The target is a DUF4468 domain-containing protein from Bacteroidota.

Target sequence: MKVIQFIMLFTAYLSFGQNQTKENFVLENNQVYWQKVFPRENIQEDSLKSLFETIVLSKFKYSKLDEKQSWLSFDVADDAIDFKKYGGGNFSTGIFAKQAHLYRVVAEFKDNRYRVTISQIQNIDDKVNAVNEPFEEAVTKRGEAFYNSKVAEKGLAIMNTYFTEKFTIPQVYKKKESDW

Starting antibody Fv, with heavy chain (HC) and light chain (LC) each numbered sequentially: VH: QVQLTESGPGLVAPSQSLSITCTVSGFSVEEAILHWVRQPPGKGLEWLVVILLEDFKSYNSALKSRLSISKDNSKSQVFLKMNSLQTDDTAMYYCARLLFKDYWGQGTTLTVSS VL: DIELTQSPATLSVTPGDSVSLSCRASQSIYQHLHWYQQKSHESPRLLIKYVNLRESGIPSRFSGSGSGTDFTLSINSVETEDFGMYFCQQQFEGYFTFGGGTKLEIK

Predicted complex (target, then binder):
């Protein structure tokens, strides 16, 4: 319920262009979410949703799944990135990109495209009695602007690449084995 | 109107190969997700294979060495092939679209007998 | 391989009774569990997907619950058209498995 309402409010704010954006992360009203539109030619909404469910959703360890004809939503409780796979280093990458995360996903479907919104992102602290950190606290100065440090920007780029790959439905590529 | 129609040989001798066709109407087979599921007489359902895109297929691991699936978009058809048939391959074979807008064909019976 | 174990194998009930059908997975499949009905001489049809999301046109007397490894299909006040086979099915990580089924029959 809240995720649907948040998406509709976000669409209204996008019309006025008041957001800061880095690597598909959007800062709006002191909150940060990730949002990307994925185009896919020559496919109807129904088929696209079915592909997403079969290829993408089936690999998630989710909870609180809800769905309708044109969208679905779910929660992810523990998602860790192998940040070195995406060019990160122990000393050059913001701590938030080295942590596991929890978040909410909404996927929306239309003919020839789908949109993924990742919101309510928290950084998981595995120390005893630790409280999870809202993503905004790690990546923004008091919710007002993204940090501009090279370390923070590299962390966002790594996460952007990871989420993009995670939610991509593979294209059909035919690679000819015979080269004659 | 969605329709899935299975057709096959009906009776086949042991050690031969099966080829069953699913003819699709009412939606595009090119981007559709189609499954084959079989049901031996008086028994439960056994999933065989799914085809999503020409290069994306997932097989029942116990049967993978004997199964292949393909589709012909111009004919709106999906093909199941199974090699080295034995009598315990006797079953009703269904072509189905599962989960999203679920729809099952009527099935076609395969009997494997001498 | 993920195995789905359904119990009981057979339920004999009188119309109007309420019943619960069990499906247990050999490992956690989170909420990747679905329920199908198959009446005699008919193809299966989907009743409930993702544990508790009823398909369009399925009566409200059908409901699903559970998570992880233990799942239940409940039928409140069984009607004569409800007799038949019930299968659970999972697709965690892109591999599909059906349970062995529960036969719901008239006493």
């Amino acid at each position: 319920m809240k995720v649907i309402q948040f998406i509709m409010l976000f669409t209204a704010y996008l019309s006025f262009g008041q957001n800061q954006t880095k690597e598909n992360f959007v800062l709006e009203n002191n909150q940060v979410y990730w949002q990307k539109v994925f185009p896919r030619e020559n496919i109807q909404e129904d088929s696209l949703k079915s592909l997403f469910e079969t290829i993408v959703l089936s690999k998630f360890k989710y909870s609180k799944l809800d769905e309708k004809q044109s969208w679905l939503s779910f929660d992810v409780a523990d998602d860790a990135i192998d940040f070195k796979k995406y060019g990160g280093g122990n000393f050059s990458t913001g701590i938030f990109a080295k942590q596991a995360h929890l978040y909410r996903v909404v996927a929306e479907f239309k003919d020839n495209r789908y949109r993924v919104t990742i919101s309510q992102i928290q950084n998981i602290d595995d120390k005893v009695n630790a409280v999870n950190e809202p993503f905004e606290e790690a990546v923004t100065k008091r919710g007002e602007a993204f940090y501009n440090s090279k370390v923070a920007e590299k962390g966002l780029a790594i996460m952007n690449t990871y989420f993009t790959e995670k939610f991509t439905i593979p294209q059909v590529y035919k690679k000819k084995e015979s080269d004659w | 109107q969605v329709q899935l129609t299975e057709s096959g040989p009906g009776l086949v001798a042991p050690s031969q190969s099966l080829s069953i066709t699913c003819t699709v109407s009412g939606f595009s087979v090119e981007e559709a997700i189609l499954h084959w599921v079989r049901q031996p007489p008086g028994k439960g359902l056994e999933w065989l294979v799914v085809i999503l895109l020409e290069d994306f297929k997932s097989y029942n691991s116990a049967l993978k060495s004997r199964l292949s699936i393909s589709k012909d978009n111009s004919k709106s058809q999906v093909f199941l092939k199974m090699n080295s048939l034995q009598t315990d391959d006797t079953a009703m074979y269904y072509c189905a679209r599962l989960l999203f807008k679920d729809y099952w064909g009527q099935g076609t019976t395969l009997t494997v007998s001498s | 391989d993920i195995e789905l174990t359904q119990s009981p194998a057979t339920l004999s009930v009188t119309p109007g009774d309420s019943v619960s059908l069990s499906c247990r997975a050999s490992q956690s499949i989170y909420q990747h569990l679905h329920w199908y009905q198959q009446k005699s001489h008919e193809s299966p049809r989907l009743l409930i997907k993702y544990v508790n999301l009823r398909e369009s046109g399925i009566p409200s007397r059908f409901s699903g619950s559970g998570s992880g490894t233990d799942f239940t299909l409940s039928i409140n006040s069984v009607e004569t058209e409800d007799f038949g086979m019930y299968f659970c099915q999972q697709q965690f990580e892109g591999y599909f498995t059906f349970g062995g089924g529960t036969k719901l029959e008239i006493k």

Every structure and every change in binding here comes from prediction, not measurement.

## Design 1: HC 33 and LC 32

We begin with HC isoleucine 33 to proline and LC histidine 32 to alanine, and the pair ranks better than the starting design. In CDR-H1, Pro33 keeps isoleucine's hold on the target's helical Ser50 and Leu51 but lets go of Thr54. In CDR-L1, His32 hydrogen-bonds to the target's Tyr62 and Phe60 backbone, whereas Ala32 only grazes Tyr62.

The pose shifts, bringing HC Phe56 onto the target's Ile55 and LC Leu53 onto its Asp66. Smaller side chains may let the antibody settle more comfortably, though we cannot credit either alone. This becomes our reference, the design to beat.

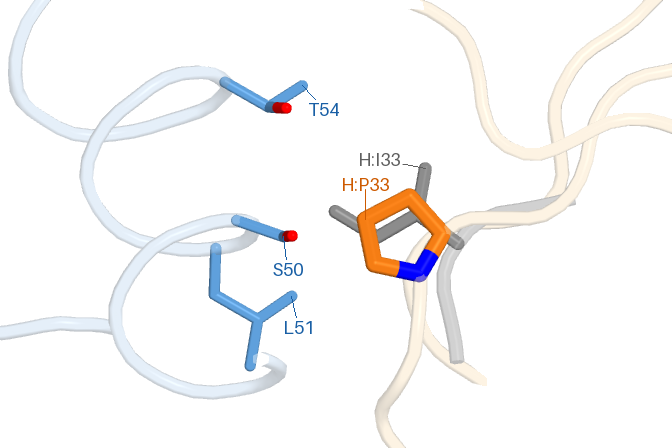
HC isoleucine 33 to proline, with the old side chain gray, the new one orange, and target Ser50, Leu51 and Thr54 blue. Dashes in these pictures mark polar contacts in a single prediction; only those that persist from model to model count as bonds in the text.

## Design 2: HC 31 and LC 31

Next come HC glutamate 31 to tyrosine and LC glutamine 31 to alanine, which the calculation favors. HC Glu31 forms a salt bridge with the target's Arg40 and touches Ile43. Tyrosine gives up the charge but spreads across Ile43, Ser47, Leu51 and Val172, a mostly nonpolar patch that should suit a ring.

On LC, glutamine's hydrogen bonds to the target backbone at Lys64 and Leu65 give way to a backbone-to-backbone bond between Ala31 and the target's Tyr62. Either change could help, and both enter the reference.

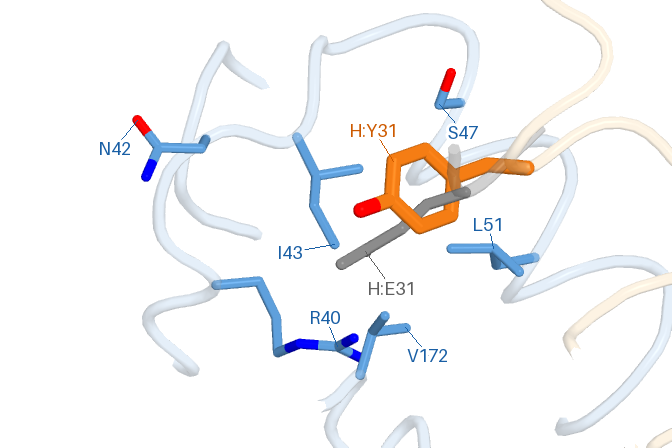
HC glutamate 31 to tyrosine, shown with target Arg40, Ile43, Ser47, Leu51 and Val172.

## Design 3: HC 99

HC leucine 99 to valine, in CDR-H3, ranks worse than the reference. Leucine only brushes the target's Glu53, and the shorter valine makes no lasting contact. HC Tyr31 also slips off the target's Ser47. These small losses do not clearly explain the result, and we keep leucine.

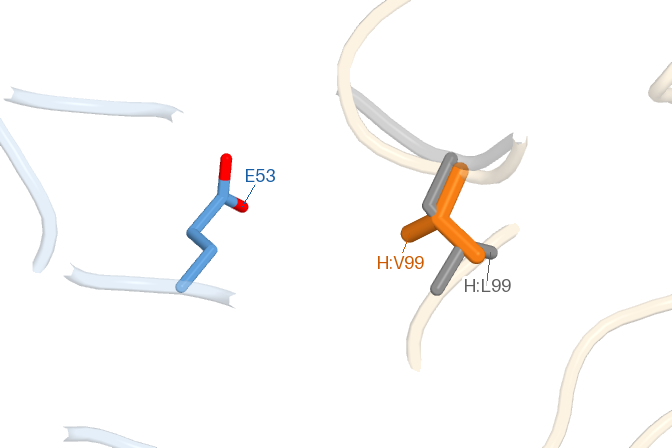
HC leucine 99 to valine near target Glu53.

## Design 4: HC 54 and HC 101

Combining HC glutamate 54 to tryptophan with HC lysine 101 to asparagine is strongly disfavored by the calculation. Glu54 has no stable target contact, and the big indole replacing it hardly reaches the target's Val172. Position 101 trades a faint touch on the target's Gln69 for one on Asp46.

HC Arg97 gains a salt bridge to that aspartate, but HC Tyr31 and Leu52 both leave the target's Leu51. The lost nonpolar packing may outweigh the new charge pair. Neither mutation stays.

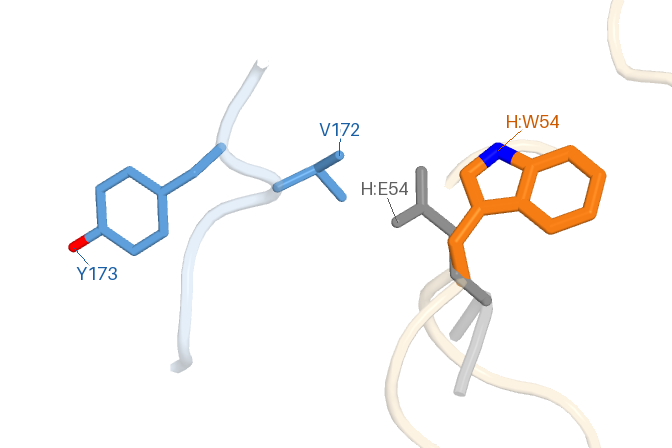
HC glutamate 54 to tryptophan beside target Val172 and Tyr173.

## Design 5: LC 30 and LC 50

Now take LC tyrosine 30 to phenylalanine and LC tyrosine 50 to phenylalanine. Together they rank far worse. Each removes just a hydroxyl. Ring 30 still lies against the target's Lys61, and ring 50, in CDR-L2, against its Glu53, Leu57, Tyr62 and Leu65.

What disappears is the hydrogen bond from LC Tyr50 to the target's Glu53. A carboxylate left without its partner is a plausible cost, although position 30 may contribute too. Both tyrosines remain.

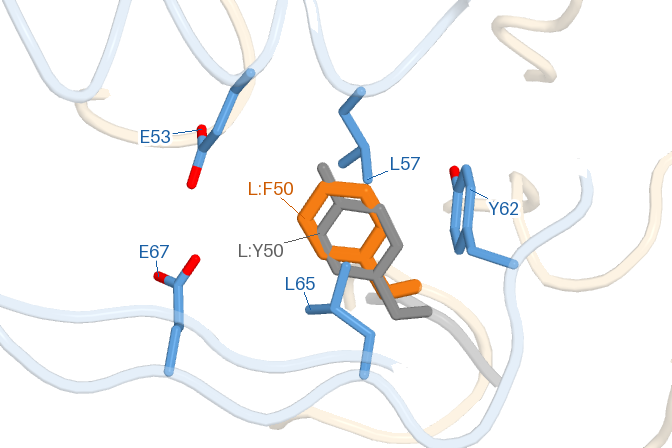
LC tyrosine 50 to phenylalanine among target Glu53, Leu57, Tyr62, Leu65 and Glu67.

## Design 6: LC 30

On its own, LC tyrosine 30 to glutamate is heavily disfavored. You might expect an acid to pair with the target's Lys61, but it merely rests against it, with no salt bridge. Across the interface, HC Tyr31 loses the target's Ser47 and Leu51. Tyrosine's broad ring probably covers the lysine's hydrocarbon stem better, so the reference stands.

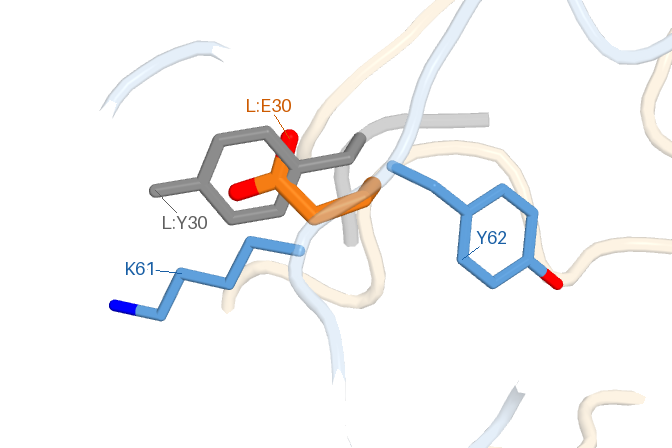
LC tyrosine 30 to glutamate next to target Lys61 and Tyr62.

## Design 7: LC 31 and LC 53

With LC alanine 31 to aspartate and LC leucine 53 to phenylalanine, the design ranks much worse. The complex cannot be placed reliably, so we have only the old contacts to go on. Ala31 sits close against the target's Tyr62, and Leu53 against its Leu65 and Asp66. A charge at the first site or a rigid ring at the second might not fit. We drop both.

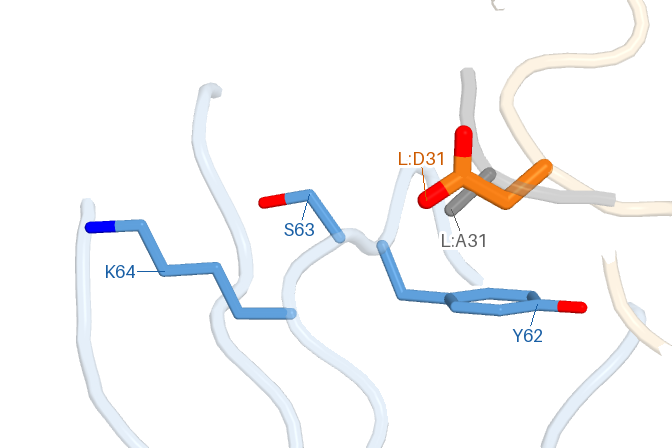
LC alanine 31 to aspartate, with target Tyr62, Ser63 and Lys64.

## Design 8: HC 99 and LC 31

HC leucine 99 to tyrosine, paired with LC alanine 31 to leucine, also ranks far worse. Despite its size, Tyr99 still only skims the target's Glu53. Leu31 touches the target's Tyr62 and Ser63 but lacks alanine's backbone hydrogen bond, and HC Tyr31 again leaves the target's Ser47 and Leu51. Extra bulk may hold the backbones apart, though the pair hides which mutation is responsible. The reference is unchanged.

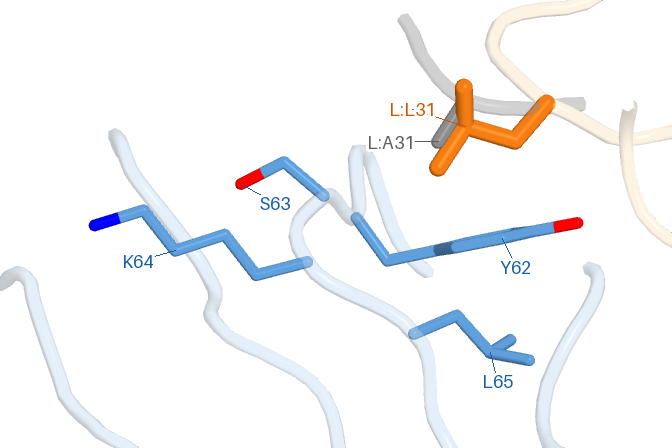
LC alanine 31 to leucine alongside target Tyr62, Ser63, Lys64 and Leu65.

## Design 9: HC 52

The calculation favors HC leucine 52 to isoleucine, in CDR-H2. Leucine touches the target's Leu51, Thr54 and Ile55, and isoleucine keeps Thr54 and Ile55. Meanwhile, HC Leu99 settles onto the target's Glu53, and HC Lys101 forms a salt bridge with its Asp46.

Notice that only the branch point has moved. That shape seems to seat the heavy chain better along the helical surface. Ile52 joins the reference.

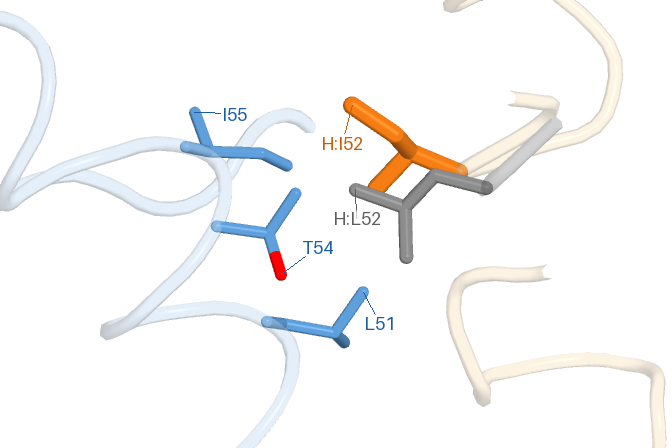
HC leucine 52 to isoleucine against target Leu51, Thr54 and Ile55.

## Design 10: HC 100 and LC 30

HC phenylalanine 100 to tryptophan plus LC tyrosine 30 to aspartate ranks worse. Tryptophan retains phenylalanine's contacts with the target's Asp46, Lys49 and Glu53, adds hydrogen bonds to Asp46 and Ser50, and reaches Glu67 and Gln69. But HC Lys101 loses its salt bridge, and LC Asp30 forms none with the target's Lys61.

Given the glutamate result, the acid at LC 30 is a reasonable suspect, leaving tryptophan's own effect unknown. We take neither.

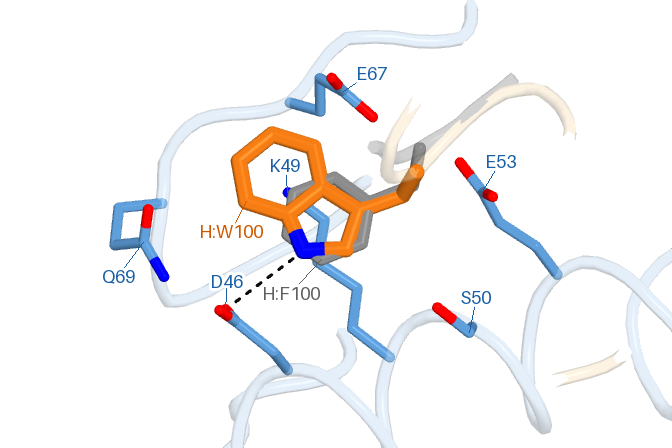
HC phenylalanine 100 to tryptophan amid target Asp46, Lys49, Ser50, Glu53, Glu67 and Gln69.

## Design 11: LC 91

LC glutamine 91 to asparagine, in CDR-L3, leaves the ranking about the same. Glutamine lightly touches the target's Glu53 and Tyr62, and the shorter amide grazes only Tyr62. Apparently little depends on that extra reach, and the reference keeps glutamine.

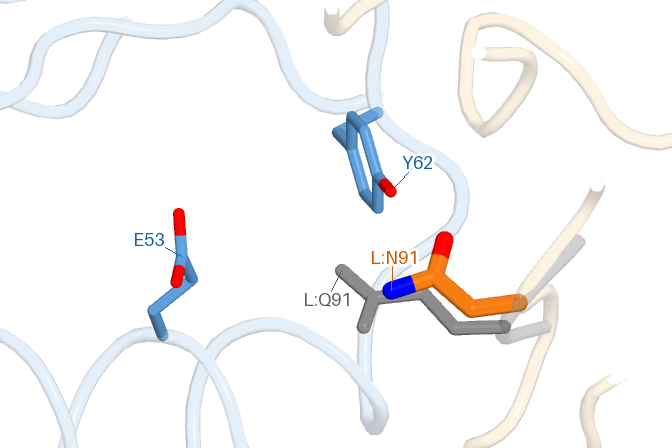
LC glutamine 91 to asparagine near target Glu53 and Tyr62.

## Design 12: HC 99 and LC 33

For HC leucine 99 to alanine with LC leucine 33 to phenylalanine, the calculation is essentially neutral. Alanine gives up leucine's contact with the target's Glu53, and neither residue at LC 33 engages the target. HC Phe100 loses its backbone hydrogen bond and HC Lys101 its salt bridge, while HC Glu30 pairs with the target's Lys174. Gains and losses may cancel, and we carry nothing forward.

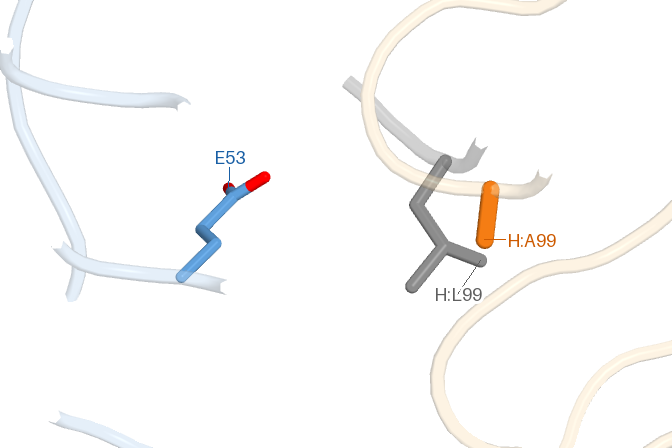
HC leucine 99 to alanine, with target Glu53.

## Design 13: HC 99 and LC 55

Here HC leucine 99 to alanine comes with LC glutamate 55 to glutamine, and the result ranks far worse. Position 99 again leaves the target's Glu53, with the same losses at HC Phe100 and Lys101. LC Glu55 has no steady target contact, and glutamine just brushes the target's Glu67.

LC Lys49 now pairs with the target's Glu53 but also approaches the target's own Lys49, a like charge. Since Ala99 is tolerated in the previous design, removing the acid may upset the local charge balance. We keep the reference.

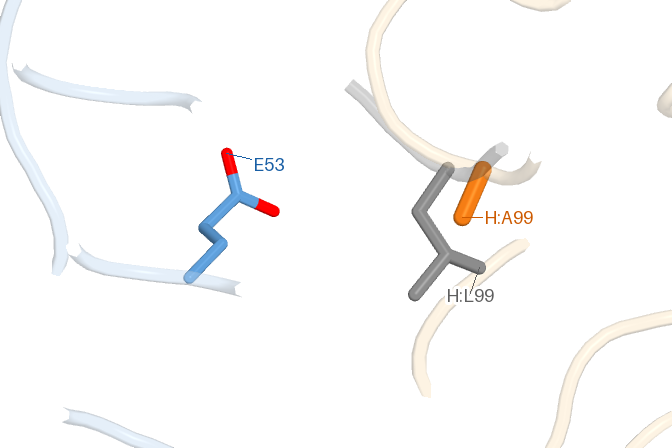
HC leucine 99 to alanine facing target Glu53.

## Design 14: HC 33 and LC 49

The calculation strongly disfavors HC proline 33 to glutamate together with LC lysine 49 to glycine. No trustworthy pose emerges. In the reference, Pro33 nestles against the target's Ser50, Leu51 and Thr54, where burying a charge should be costly. Glycine, meanwhile, cannot make the framework lysine's salt bridge to the target's Glu67. Either could do the damage, and both are discarded.

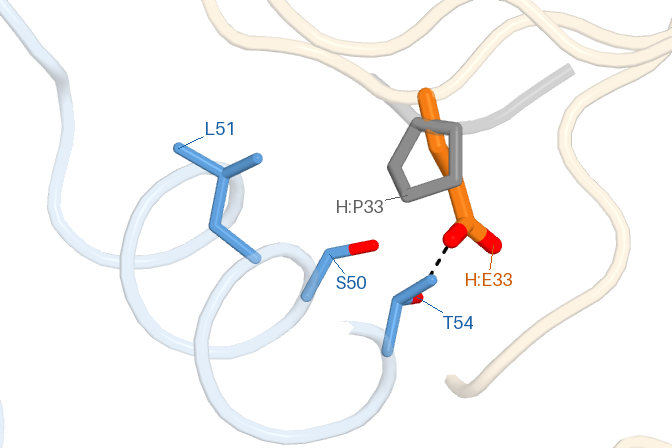
HC proline 33 to glutamate by target Ser50, Leu51 and Thr54.

## Design 15: LC 53

Shortening LC leucine 53 to valine ranks worse. Leucine lies against the target's Leu65 and Asp66, while valine scarcely reaches Leu65. The site appears to need leucine's length, and the earlier phenylalanine design gives no support for going larger. Leucine stays.

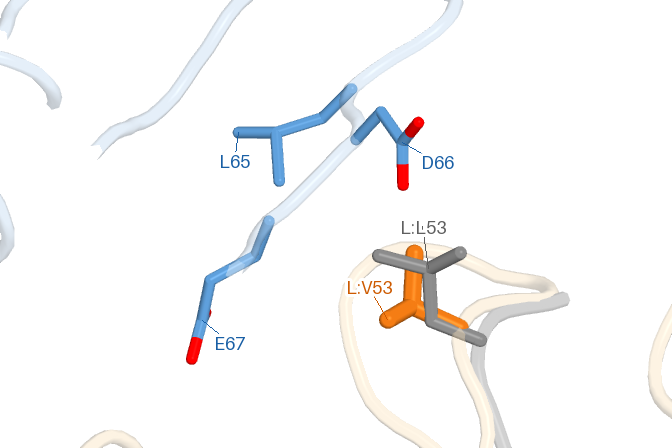
LC leucine 53 to valine near target Leu65, Asp66 and Glu67.

## Design 16: HC 98 and HC 101

HC leucine 98 to asparagine with HC lysine 101 to asparagine is sharply disfavored. Where Leu98 grazes the target's Glu53, Asn98 hydrogen-bonds to its Ser50, but Asn101 abandons the salt bridge to Asp46. The pose shifts, HC Arg97 loses its own bond to Ser50, and HC Phe100 comes off the target's Asp46 and Lys49. The new hydrogen bond seems poor compensation for unseating CDR-H3, so neither mutation is kept.

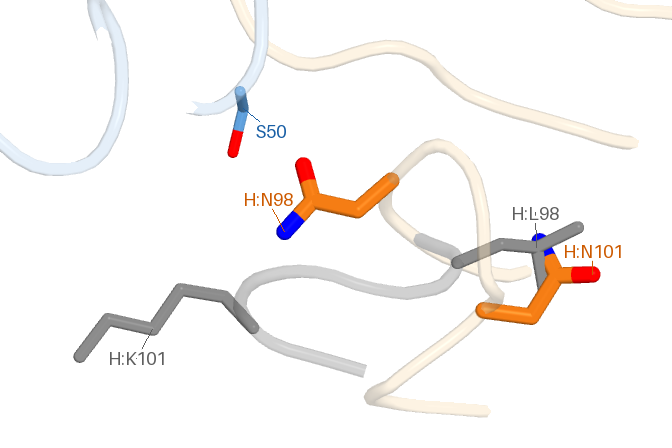
HC lysine 101 to asparagine and HC leucine 98 to asparagine, with target Ser50 and the old binder overlaid on the new pose.

## What the target wants

The best design is design 9, which ranks far better than the start and has a confidently predicted interface. It carries HC Tyr31, Pro33 and Ile52, and LC Ala31 and Ala32.

Its sequence: VH: QVQLTESGPGLVAPSQSLSITCTVSGFSVEYAPLHWVRQPPGKGLEWLVVIILEDFKSYNSALKSRLSISKDNSKSQVFLKMNSLQTDDTAMYYCARLLFKDYWGQGTTLTVSS VL: DIELTQSPATLSVTPGDSVSLSCRASQSIYAALHWYQQKSHESPRLLIKYVNLRESGIPSRFSGSGSGTDFTLSINSVETEDFGMYFCQQQFEGYFTFGGGTKLEIK

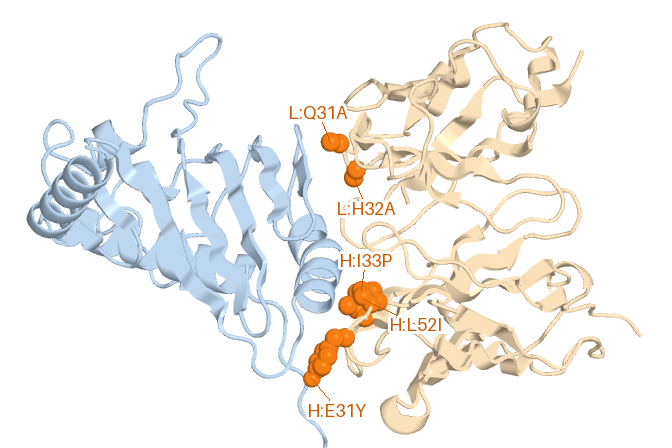
The whole final complex, with the target pale blue, the binder pale orange, and side chains that differ from the start as orange spheres.

So what do the predictions favor? Over the target's Ile43, Leu51, Thr54 and Ile55, they favor well-fitted, largely nonpolar side chains: a ring at HC 31, compact proline at HC 33 and isoleucine at HC 52. Only the isoleucine gain is isolated. Beside the target's Tyr62, they favor small residues at LC 31 and 32, with the backbone at 31 close enough to hydrogen-bond.

They also favor keeping LC Tyr30 on the target's Lys61, LC Leu53 on its Leu65, and the LC Tyr50 hydroxyl on its Glu53. HC Phe100 covers the target's Asp46 and Lys49, while HC Lys101 and LC Lys49 meet the acids Asp46 and Glu67. The evidence for Tyr50, Phe100 and the lysines comes from paired mutations.

Avoid an acid at LC 30 and valine at HC 99 or LC 53. More tentatively, avoid charge at HC 33, bulk or charge at LC 31, and neutralizing LC Glu55. And on this target, added contacts alone are a poor guide to predicted binding.